The surface covered by this nanobody is a patch of loops and strands on a cupin from Halococcus, where small nonpolar and aromatic side chains sit among histidines and charged groups. All structures and outcomes here are computed, and no affinity has been measured.

Target: MSQRTEALLRRADGIEYEPVDAADGLEKGVLVDEARGAPNFAIRRFTLAAGGDVPKHTNEVEHEQYVLSGEYTVGIGDEEHTVSAGDSLLIPAGVVHWYRNEGEQEGAFICAVPNGDDAIELEE

Starting nanobody: QVQLQESGGGLVQAGGSLRLSCAASGSFSSFNPMGWYRQAPGKEREFVATIAYDGSAYYADSVKGRFTISRDNAKNTVYLQMNSLKPEDTAVYYCAVIRDIFADSSDGRGYWGQGTQVTVSS

Co-folded model of the target and the binder:
């Protein structure tokens, strides 16, 4: 059984956002994660600037996403979808996807991702 | 697993040019971005450039206009053309395949090569 950790509350104004190197206009805020005591998965909040672009990629684990604001395009496999606040996404492991914010409003979404998608080697 | 093989490093005079290459093989998605990071002695590893499958490229401010990243998707190979080299560019250059595009450079999440030394003499 996993060791329990203490409850944690993080205030919104205490979250530091950093640009994502491999995308245009994407910033990442880590809300709770393994380093903060979450044993199974991390929750992250992303913002995607107007005109922003996240190029095609895959992930080794699935990502669950919930759209908080804005209206933007998500490519998943061979399909394109316009998403807006309240929409939910499942991006399966190994499926090519991308994002483009063609609107004038900043997009934002929550992203949940399993811990340890390759948890053996994080120190290098 | 994934193996990355860098080549093209060496000693060059300031103002000179070098072209690095890195071939990736193994079990990874060729759609993921590839890139270059560097680490000078006693310093943290820093971002240099990344390039997406569609050719979109992103550069650190310190190298914009001097370095050009490109990729050959059929060969899973990324290149870094380094022009107008300065002594400050001296570092070990690491090739990377980005595993989680949402990770920042400090996250360490990716497949990394062993590095190739670039030394720029004045």
């Amino acid at each position: 059984m996993s060791q329990r950790t203490e409850a944690l509350l993080r205030r919104a104004d205490g979250i530091e956002y950093e640009p994502v190197d491999a995308a245009d206009g994407l910033e990442k805020g880590v809300l709770v994660d393994e380093a903060r005591g979450a044993p199974n998965f991390a929750i992250r909040r992303f913002t995607l600037a107007a005109g922003g672009d996240v190029p095609k990629h895959t992930n080794e684990v699935e990502h669950e996403q919930y759209v908080l604001s804005g209206e933007y395009t998500v490519g998943i496999g061979d399909e394109e979808h316009t998403v807006s606040a309240g929409d939910s996404l499942l991006i399966p492991a190994g499926v090519v996807h991308w994002y483009r914010n063609e609107g004038e409003q900043e997009g934002a979404f929550i992203c949940a991702v399993p811990n340890g998608d390759d948890a053996i080697e994080l120190e290098e | 697993q994934v193996q990355l093989q860098e080549s093209g490093g060496g000693l060059v005079q300031a103002g000179g040019s070098l072209r690095l290459s890195c071939a990736a093989s193994g079990s990874f998605s060729s759609f993921n971005p590839m890139g270059w990071y560097r680490q000078a002695p006693g310093k943290e590893r820093e971002f240099v450039a990344t390039i997406a499958y569609d050719g979109s490229a992103y550069y650190a401010d310190s190298v914009k206009g001097r370095f050009t990243i490109s990729r050959d998707n059929a060969k899973n190979t990324v290149y870094l053309q380094m022009n107008s080299l300065k002594p400050e560019d001296t570092a070990v250059y690491y090739c990377a395949v980005i595993r989680d595009i949402f990770a920042d450079s400090s996250d360490g999440r990716g497949y990394w090569g062993q590095g190739t030394q670039v030394t720029v003499s004045s």

Numbering runs sequentially along each chain rather than by an antibody scheme. Mutations are always in the binder, and each step is compared with the best design so far, initially the starting nanobody.

Step 1. What does Y58F/F102Y/S105N/Y111V do? Binder Tyr58 in CDR2 lies on target Ala22, Ala23 and Asp24. In CDR3, Phe102 sits against target Leu26, Phe46, His63 and Tyr99, Ser105 makes a backbone hydrogen bond to target Asp21, and Tyr111 grazes target Glu60.

Prediction: A loss. The variant has no reliable placement on the target, so the cause cannot be traced.

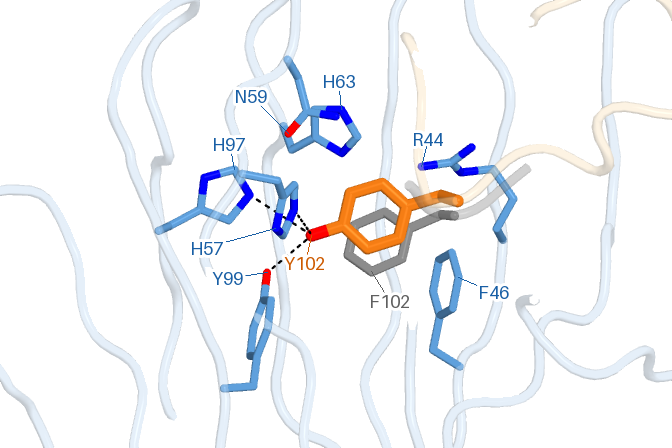
F102Y near target Phe46, His57 and His63, with the old side chain gray, the new one orange and the target blue. Only one of the repeated predictions is pictured each time, with dashes for its possible hydrogen bonds; the discussion ignores those that don't recur across predictions.

Step 2. How does F31L/F102Y/R109Y fare? Binder Phe31 in CDR1 touches target Val96, Phe102 occupies its largely aromatic site, and Arg109 in CDR3 has no steady partner.

Prediction: It comes out ahead, and all three mutations are kept. Binder Leu31 still meets target Val96, while Tyr109 brushes target Asp21 and Ala22. Binder Tyr102 retains a backbone hydrogen bond to target Lys28 and adds a hydrogen bond to target His57, and binder Asp104 gains a salt bridge to Lys28. A ring bearing a hydroxyl plausibly suits this partly polar site, although F102Y was also in the losing step 1 and cannot take sole credit.

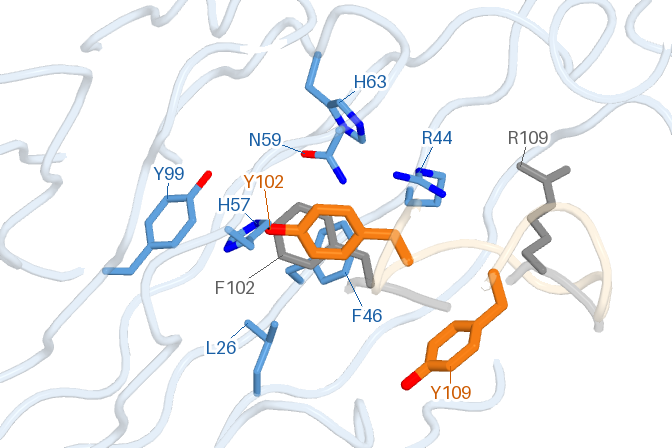
F102Y/R109Y with target Leu26, Phe46, His57 and His63.

Step 3. What follows from S30Q, at a CDR1 serine with no lasting target contact?

Prediction: Essentially no change, and serine stays. Glutamine finds no partner either, which probably explains the tie.

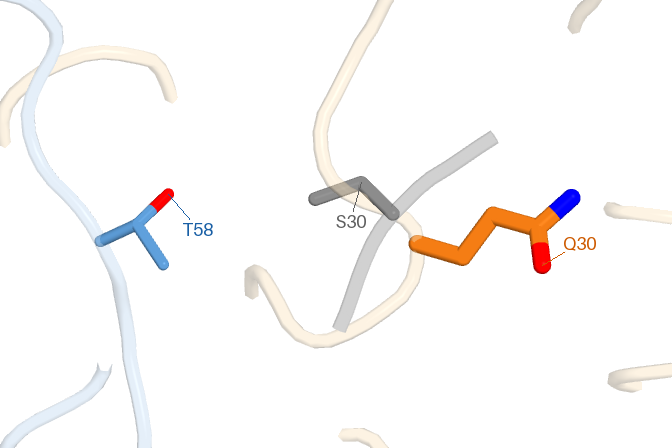
S30Q near target Thr58.

Step 4. What about I98D/R99I/Y102K/D104M, all in CDR3? Binder Ile98 has no steady contact, Arg99 and Asp104 form salt bridges with target Glu60 and Lys28 respectively, and Tyr102 bonds to target His57.

Prediction: A large loss, with no dependable pose. Removing both salt bridges while putting a charge in place of the aromatic ring is a likely cause.

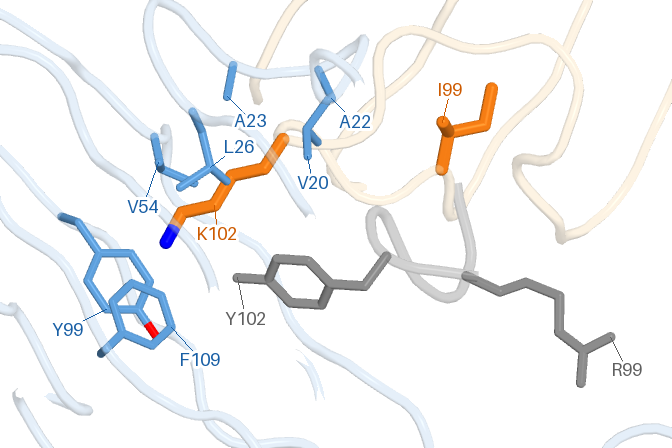
Y102K/R99I laid onto the earlier design's pose, with target Val20, Leu26 and Tyr99.

Step 5. Where does P33F/D100N/S106R land? Binder Pro33 in CDR1 skims target Lys56 and His57. In CDR3, Asp100 hydrogen-bonds to target Asn59, and Ser106 has no regular partner.

Prediction: It ranks lower. Its position on the target is uncertain, so contacts offer no explanation.

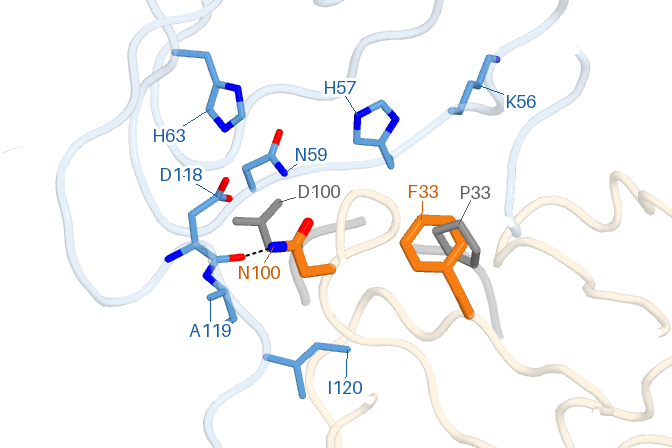
P33F/D100N with target Lys56, His57 and Asn59.

Step 6. How does N32A/P33F/Y58N/D100N compare? Binder Asn32 in CDR1 hydrogen-bonds to target Thr58, and Tyr58 covers target Ala22 to Asp24 and Pro55. Binder Pro33 and Asp100 are as in step 5.

Prediction: A gain, and all four are carried forward. Binder Phe33 rests against target Ala22, Pro55 and His57, and Asn58 hydrogen-bonds to the backbone of target Asp21 and Ala23. Binder Ala32 and Asn100 give up the earlier hydrogen bonds. The new packing and backbone bonds may outweigh those losses. Since P33F and D100N also appeared in step 5, their companions evidently matter.

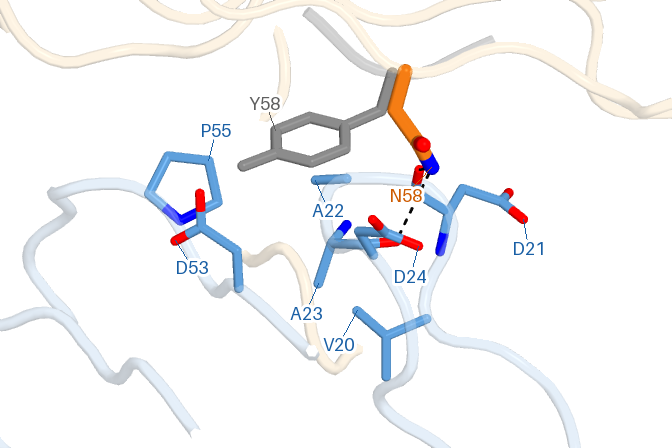
Y58N beside target Asp21, Ala22, Ala23 and Asp24.

Step 7. What is the effect of S29I, where the CDR1 serine only grazes target Thr58?

Prediction: It comes out behind. Isoleucine makes no steady contact, and so small a change at the interface does not explain the loss.

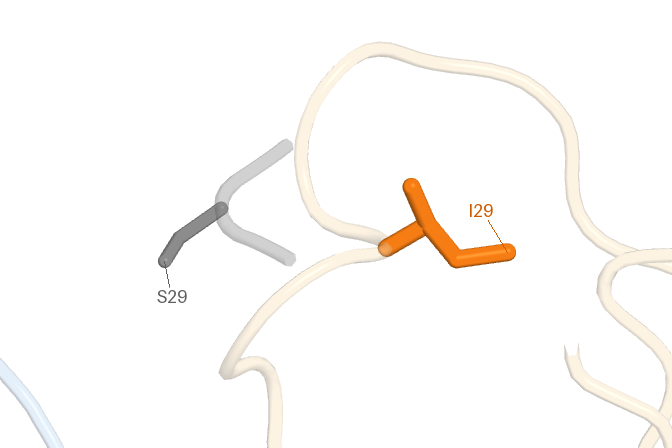
S29I with the old binder laid onto the new pose and no target residue close enough to draw.

Step 8. What happens with Y102M/A103P/Y111R in CDR3? Binder Tyr102 touches target Val20, Leu26, Phe46, His57 and His63. Ala103 brushes target Lys28, and Tyr111 now has no steady partner.

Prediction: It ranks far lower and has no trustworthy pose. Methionine lacks the ring and hydroxyl, and proline restricts the backbone, so either could disturb this loop.

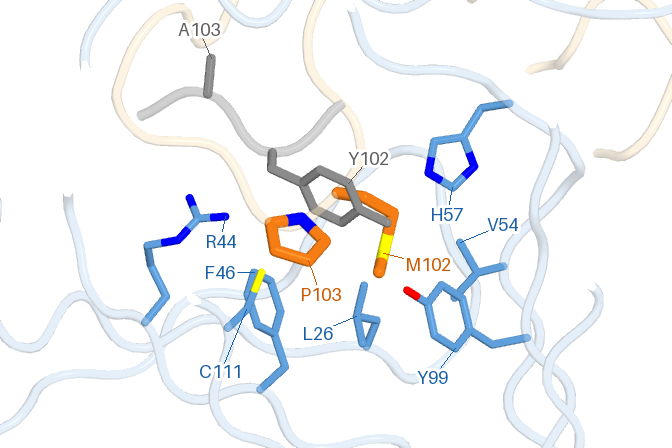
Y102M/A103P with target Leu26, Phe46 and His57.

Step 9. How does F33P/N58Y/Y102F/Y109F turn out? Binder Phe33 lies on target Ala22, Pro55 and His57, Asn58 bonds to target backbone, Tyr102 bonds to target His57, and Tyr109 skims target Asp21 and Ala22.

Prediction: A large loss, without a convincing placement. Three positions return to their starting residues, probably giving up several useful contacts at once.

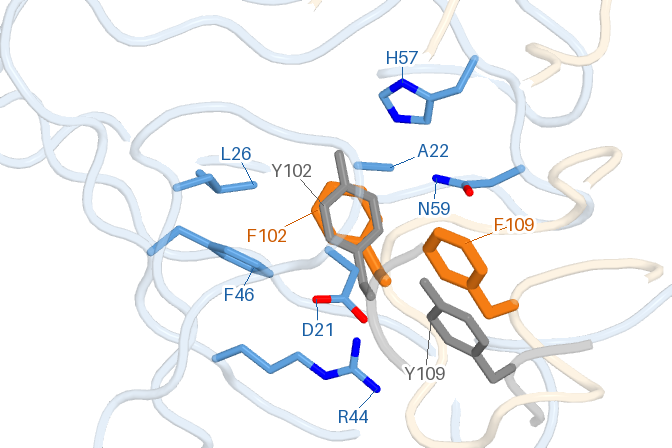
Y102F/Y109F with target Asp21, Ala22, Phe46 and His57.

Step 10. What does S56T do, at a CDR2 serine resting on target Pro55?

Prediction: A large gain, and threonine is kept. It still touches Pro55, while binder Thr50 gains packing with target Asp21 and binder Asn58 with target Ala23. Binder Tyr102 loses contact with target Leu26. The added methyl may fit the proline ring better or steady CDR2, though these modest shifts hardly account for the size of the gain.

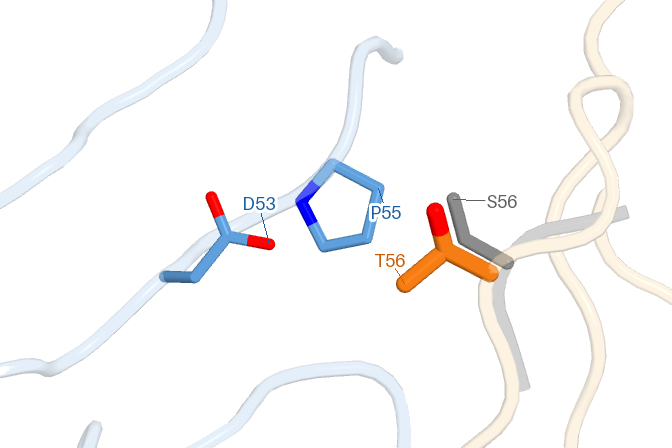
S56T next to target Asp53 and Pro55.

Step 11. What comes of N58Y/I101M/A103G/D104L? Binder Asn58 now bonds to the backbone of target Ala22. In CDR3, Ile101 nestles against target Val20, Ala22 and His57, Ala103 grazes target Lys28, and Asp104 pairs with that lysine.

Prediction: It falls far behind, and no pose is reliable. Losing the asparagine's hydrogen bond and the salt bridge could both contribute.

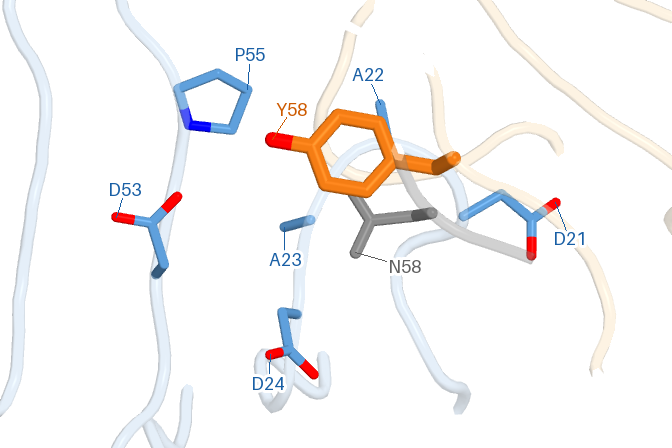
N58Y beside target Asp21, Ala22 and Ala23.

Step 12. How does F28I/R99K/S106R rank? Binder Phe28 in CDR1 and Ser106 have no steady contacts, while Arg99 forms its salt bridge with target Glu60.

Prediction: Lower. Binder Lys99 leaves Glu60 for target Ala119 and Ile120, Ile28 brushes the target's C-terminal tail, and Arg106 pairs with target Asp21. The new contacts apparently do not make up for what is lost.

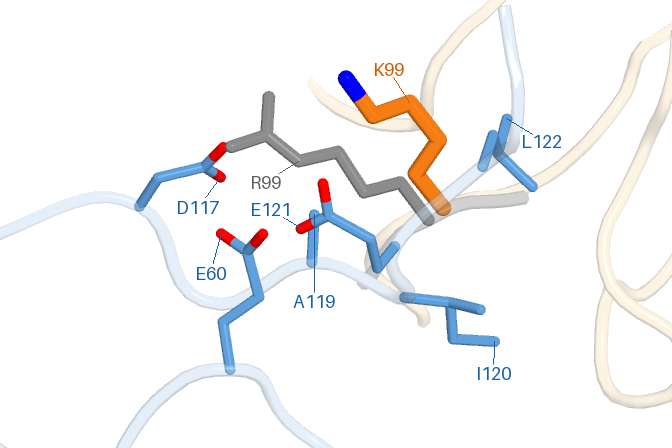
R99K with target Glu60, Ala119 and Ile120.

Step 13. What about R99Y/I101T/Y102K/A103Q? These CDR3 residues touch, in order, target Glu60, the Val20 and Ala22 patch, the Phe46 and His57 site, and, lightly, Lys28.

Prediction: A large loss, with the binder's position unresolved. Polar and charged replacements probably suit the nonpolar contacts poorly, and tyrosine cannot keep the salt bridge.

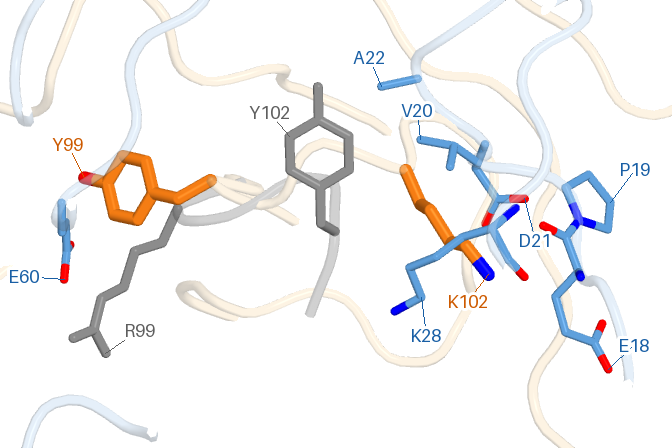
Y102K/R99Y laid onto the earlier design's pose, with target Val20, Lys28 and Glu60.

Step 14. How do the conservative swaps R99K/N100D/Y102F fare? Binder Arg99 pairs with target Glu60, Asn100 has no steady partner, and Tyr102 bonds to target His57 and Lys28.

Prediction: The variant ranks far lower. Binder Asp100 regains the hydrogen bond to target Asn59, but Lys99 touches Glu60 without a salt bridge. Binder Phe102 keeps aromatic neighbours yet loses both hydrogen bonds. The missing polar links are a plausible cause.

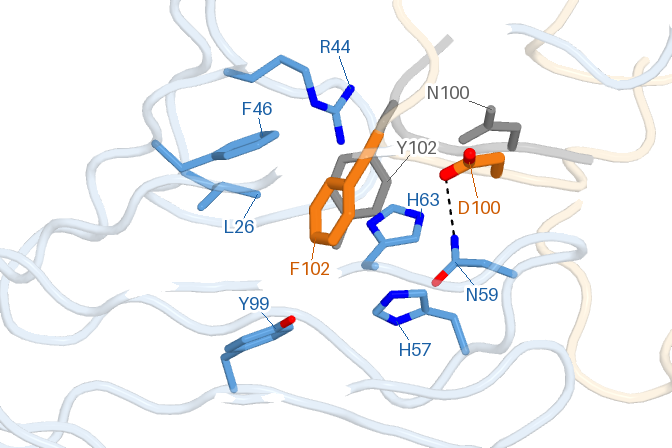
Y102F/N100D with target Phe46, His57, Asn59 and His63.

Step 15. What follows from G110A, at a CDR3 glycine with no steady target contact?

Prediction: A large loss. Alanine has no partner either, but packing disappears elsewhere, between binder Thr50, Asn58 and Tyr102 and target Asp21, Ala23 and Val20 respectively. Glycine may permit a loop shape that alanine disfavors.

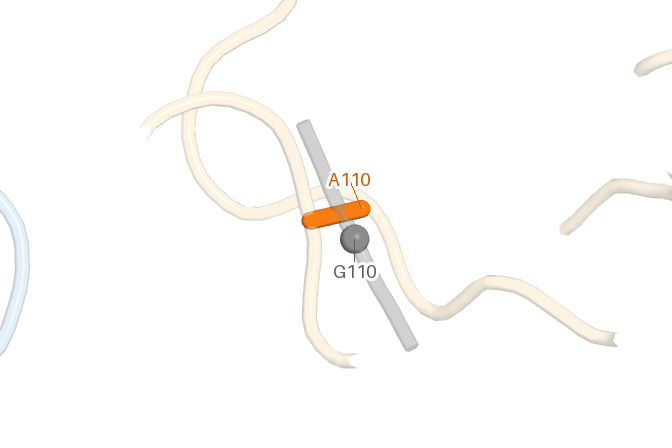
G110A, with no target residue close enough to draw.

Step 16. Where does L31F/N58D/N100T/Y109W land? Binder Leu31 touches target Val96, Asn58 bonds to the backbone of target Ala22, Asn100 has no regular partner, and Tyr109 grazes target Asp21.

Prediction: Far behind, with no credible pose. An aspartate at binder position 58 may be repelled by the target's acidic loop, but the four effects cannot be separated.

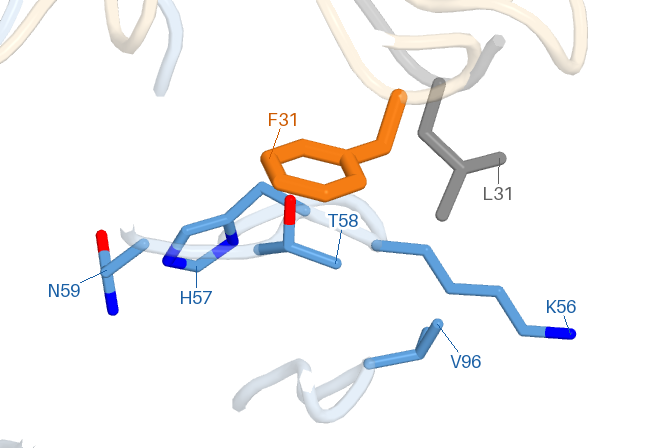
L31F laid onto the earlier design's pose, with target Thr58 and Val96.

Step 17. What does R99K do alone, where the binder's arginine lies against target Glu60 and forms a salt bridge with it?

Prediction: A loss. Lysine only brushes target Thr58, Glu60 and Asp117. The bridge is also absent in steps 12 and 14, suggesting that arginine's reach and broad guanidinium group matter beyond its charge.

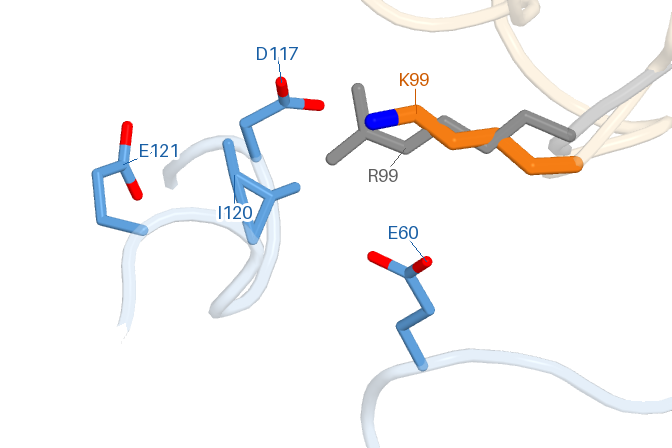
R99K with target Glu60 and Asp117.

The best design overall comes from step 10 and carries F31L/N32A/P33F/S56T/Y58N/D100N/F102Y/R109Y. It ranks far above the start in the prediction, and its modelled interface is moderately confident.

Final nanobody: QVQLQESGGGLVQAGGSLRLSCAASGSFSSLAFMGWYRQAPGKEREFVATIAYDGTANYADSVKGRFTISRDNAKNTVYLQMNSLKPEDTAVYYCAVIRNIYADSSDGYGYWGQGTQVTVSS

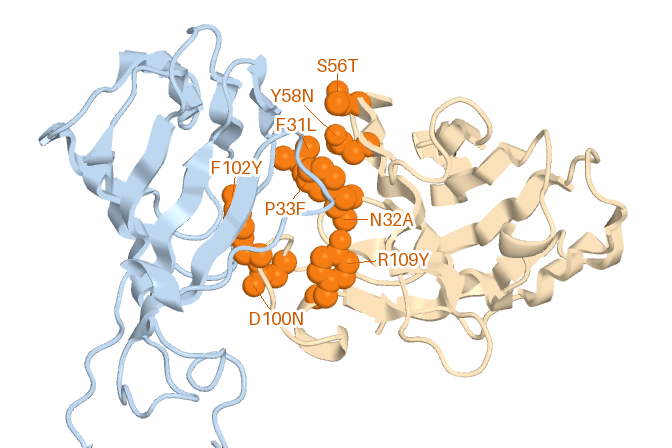
The final complex, with the target pale blue, the binder pale orange and side chains that differ from the start as orange spheres.

The predictions favor a binder that grips the target's Val20 to Ala23 loop and covers Pro55 and His57. In this nanobody, framework Tyr37 and Phe47 and CDR2 Thr50 hold target Asp21, while Asn58 offers a neutral hydrogen-bonding group to the loop's backbone. Binder Phe33, Ala52, Thr56 and Ile101 supply nonpolar packing across that loop and the Pro55 region, and Leu31 covers target Val96. Binder Tyr102 places a ring against target Phe46 and hydrogen-bonds to His57. Binder Arg99 and Asp104 complement target Glu60 and Lys28.

Single mutations give the clearest guidance: the predictions favor binder threonine over serine at 56, arginine over lysine at 99, glycine over alanine at 110 and serine over isoleucine at 29. They also argue against replacing binder Tyr102, Asn58, Ile101 or Asp104, although those replacements were only tried alongside other mutations.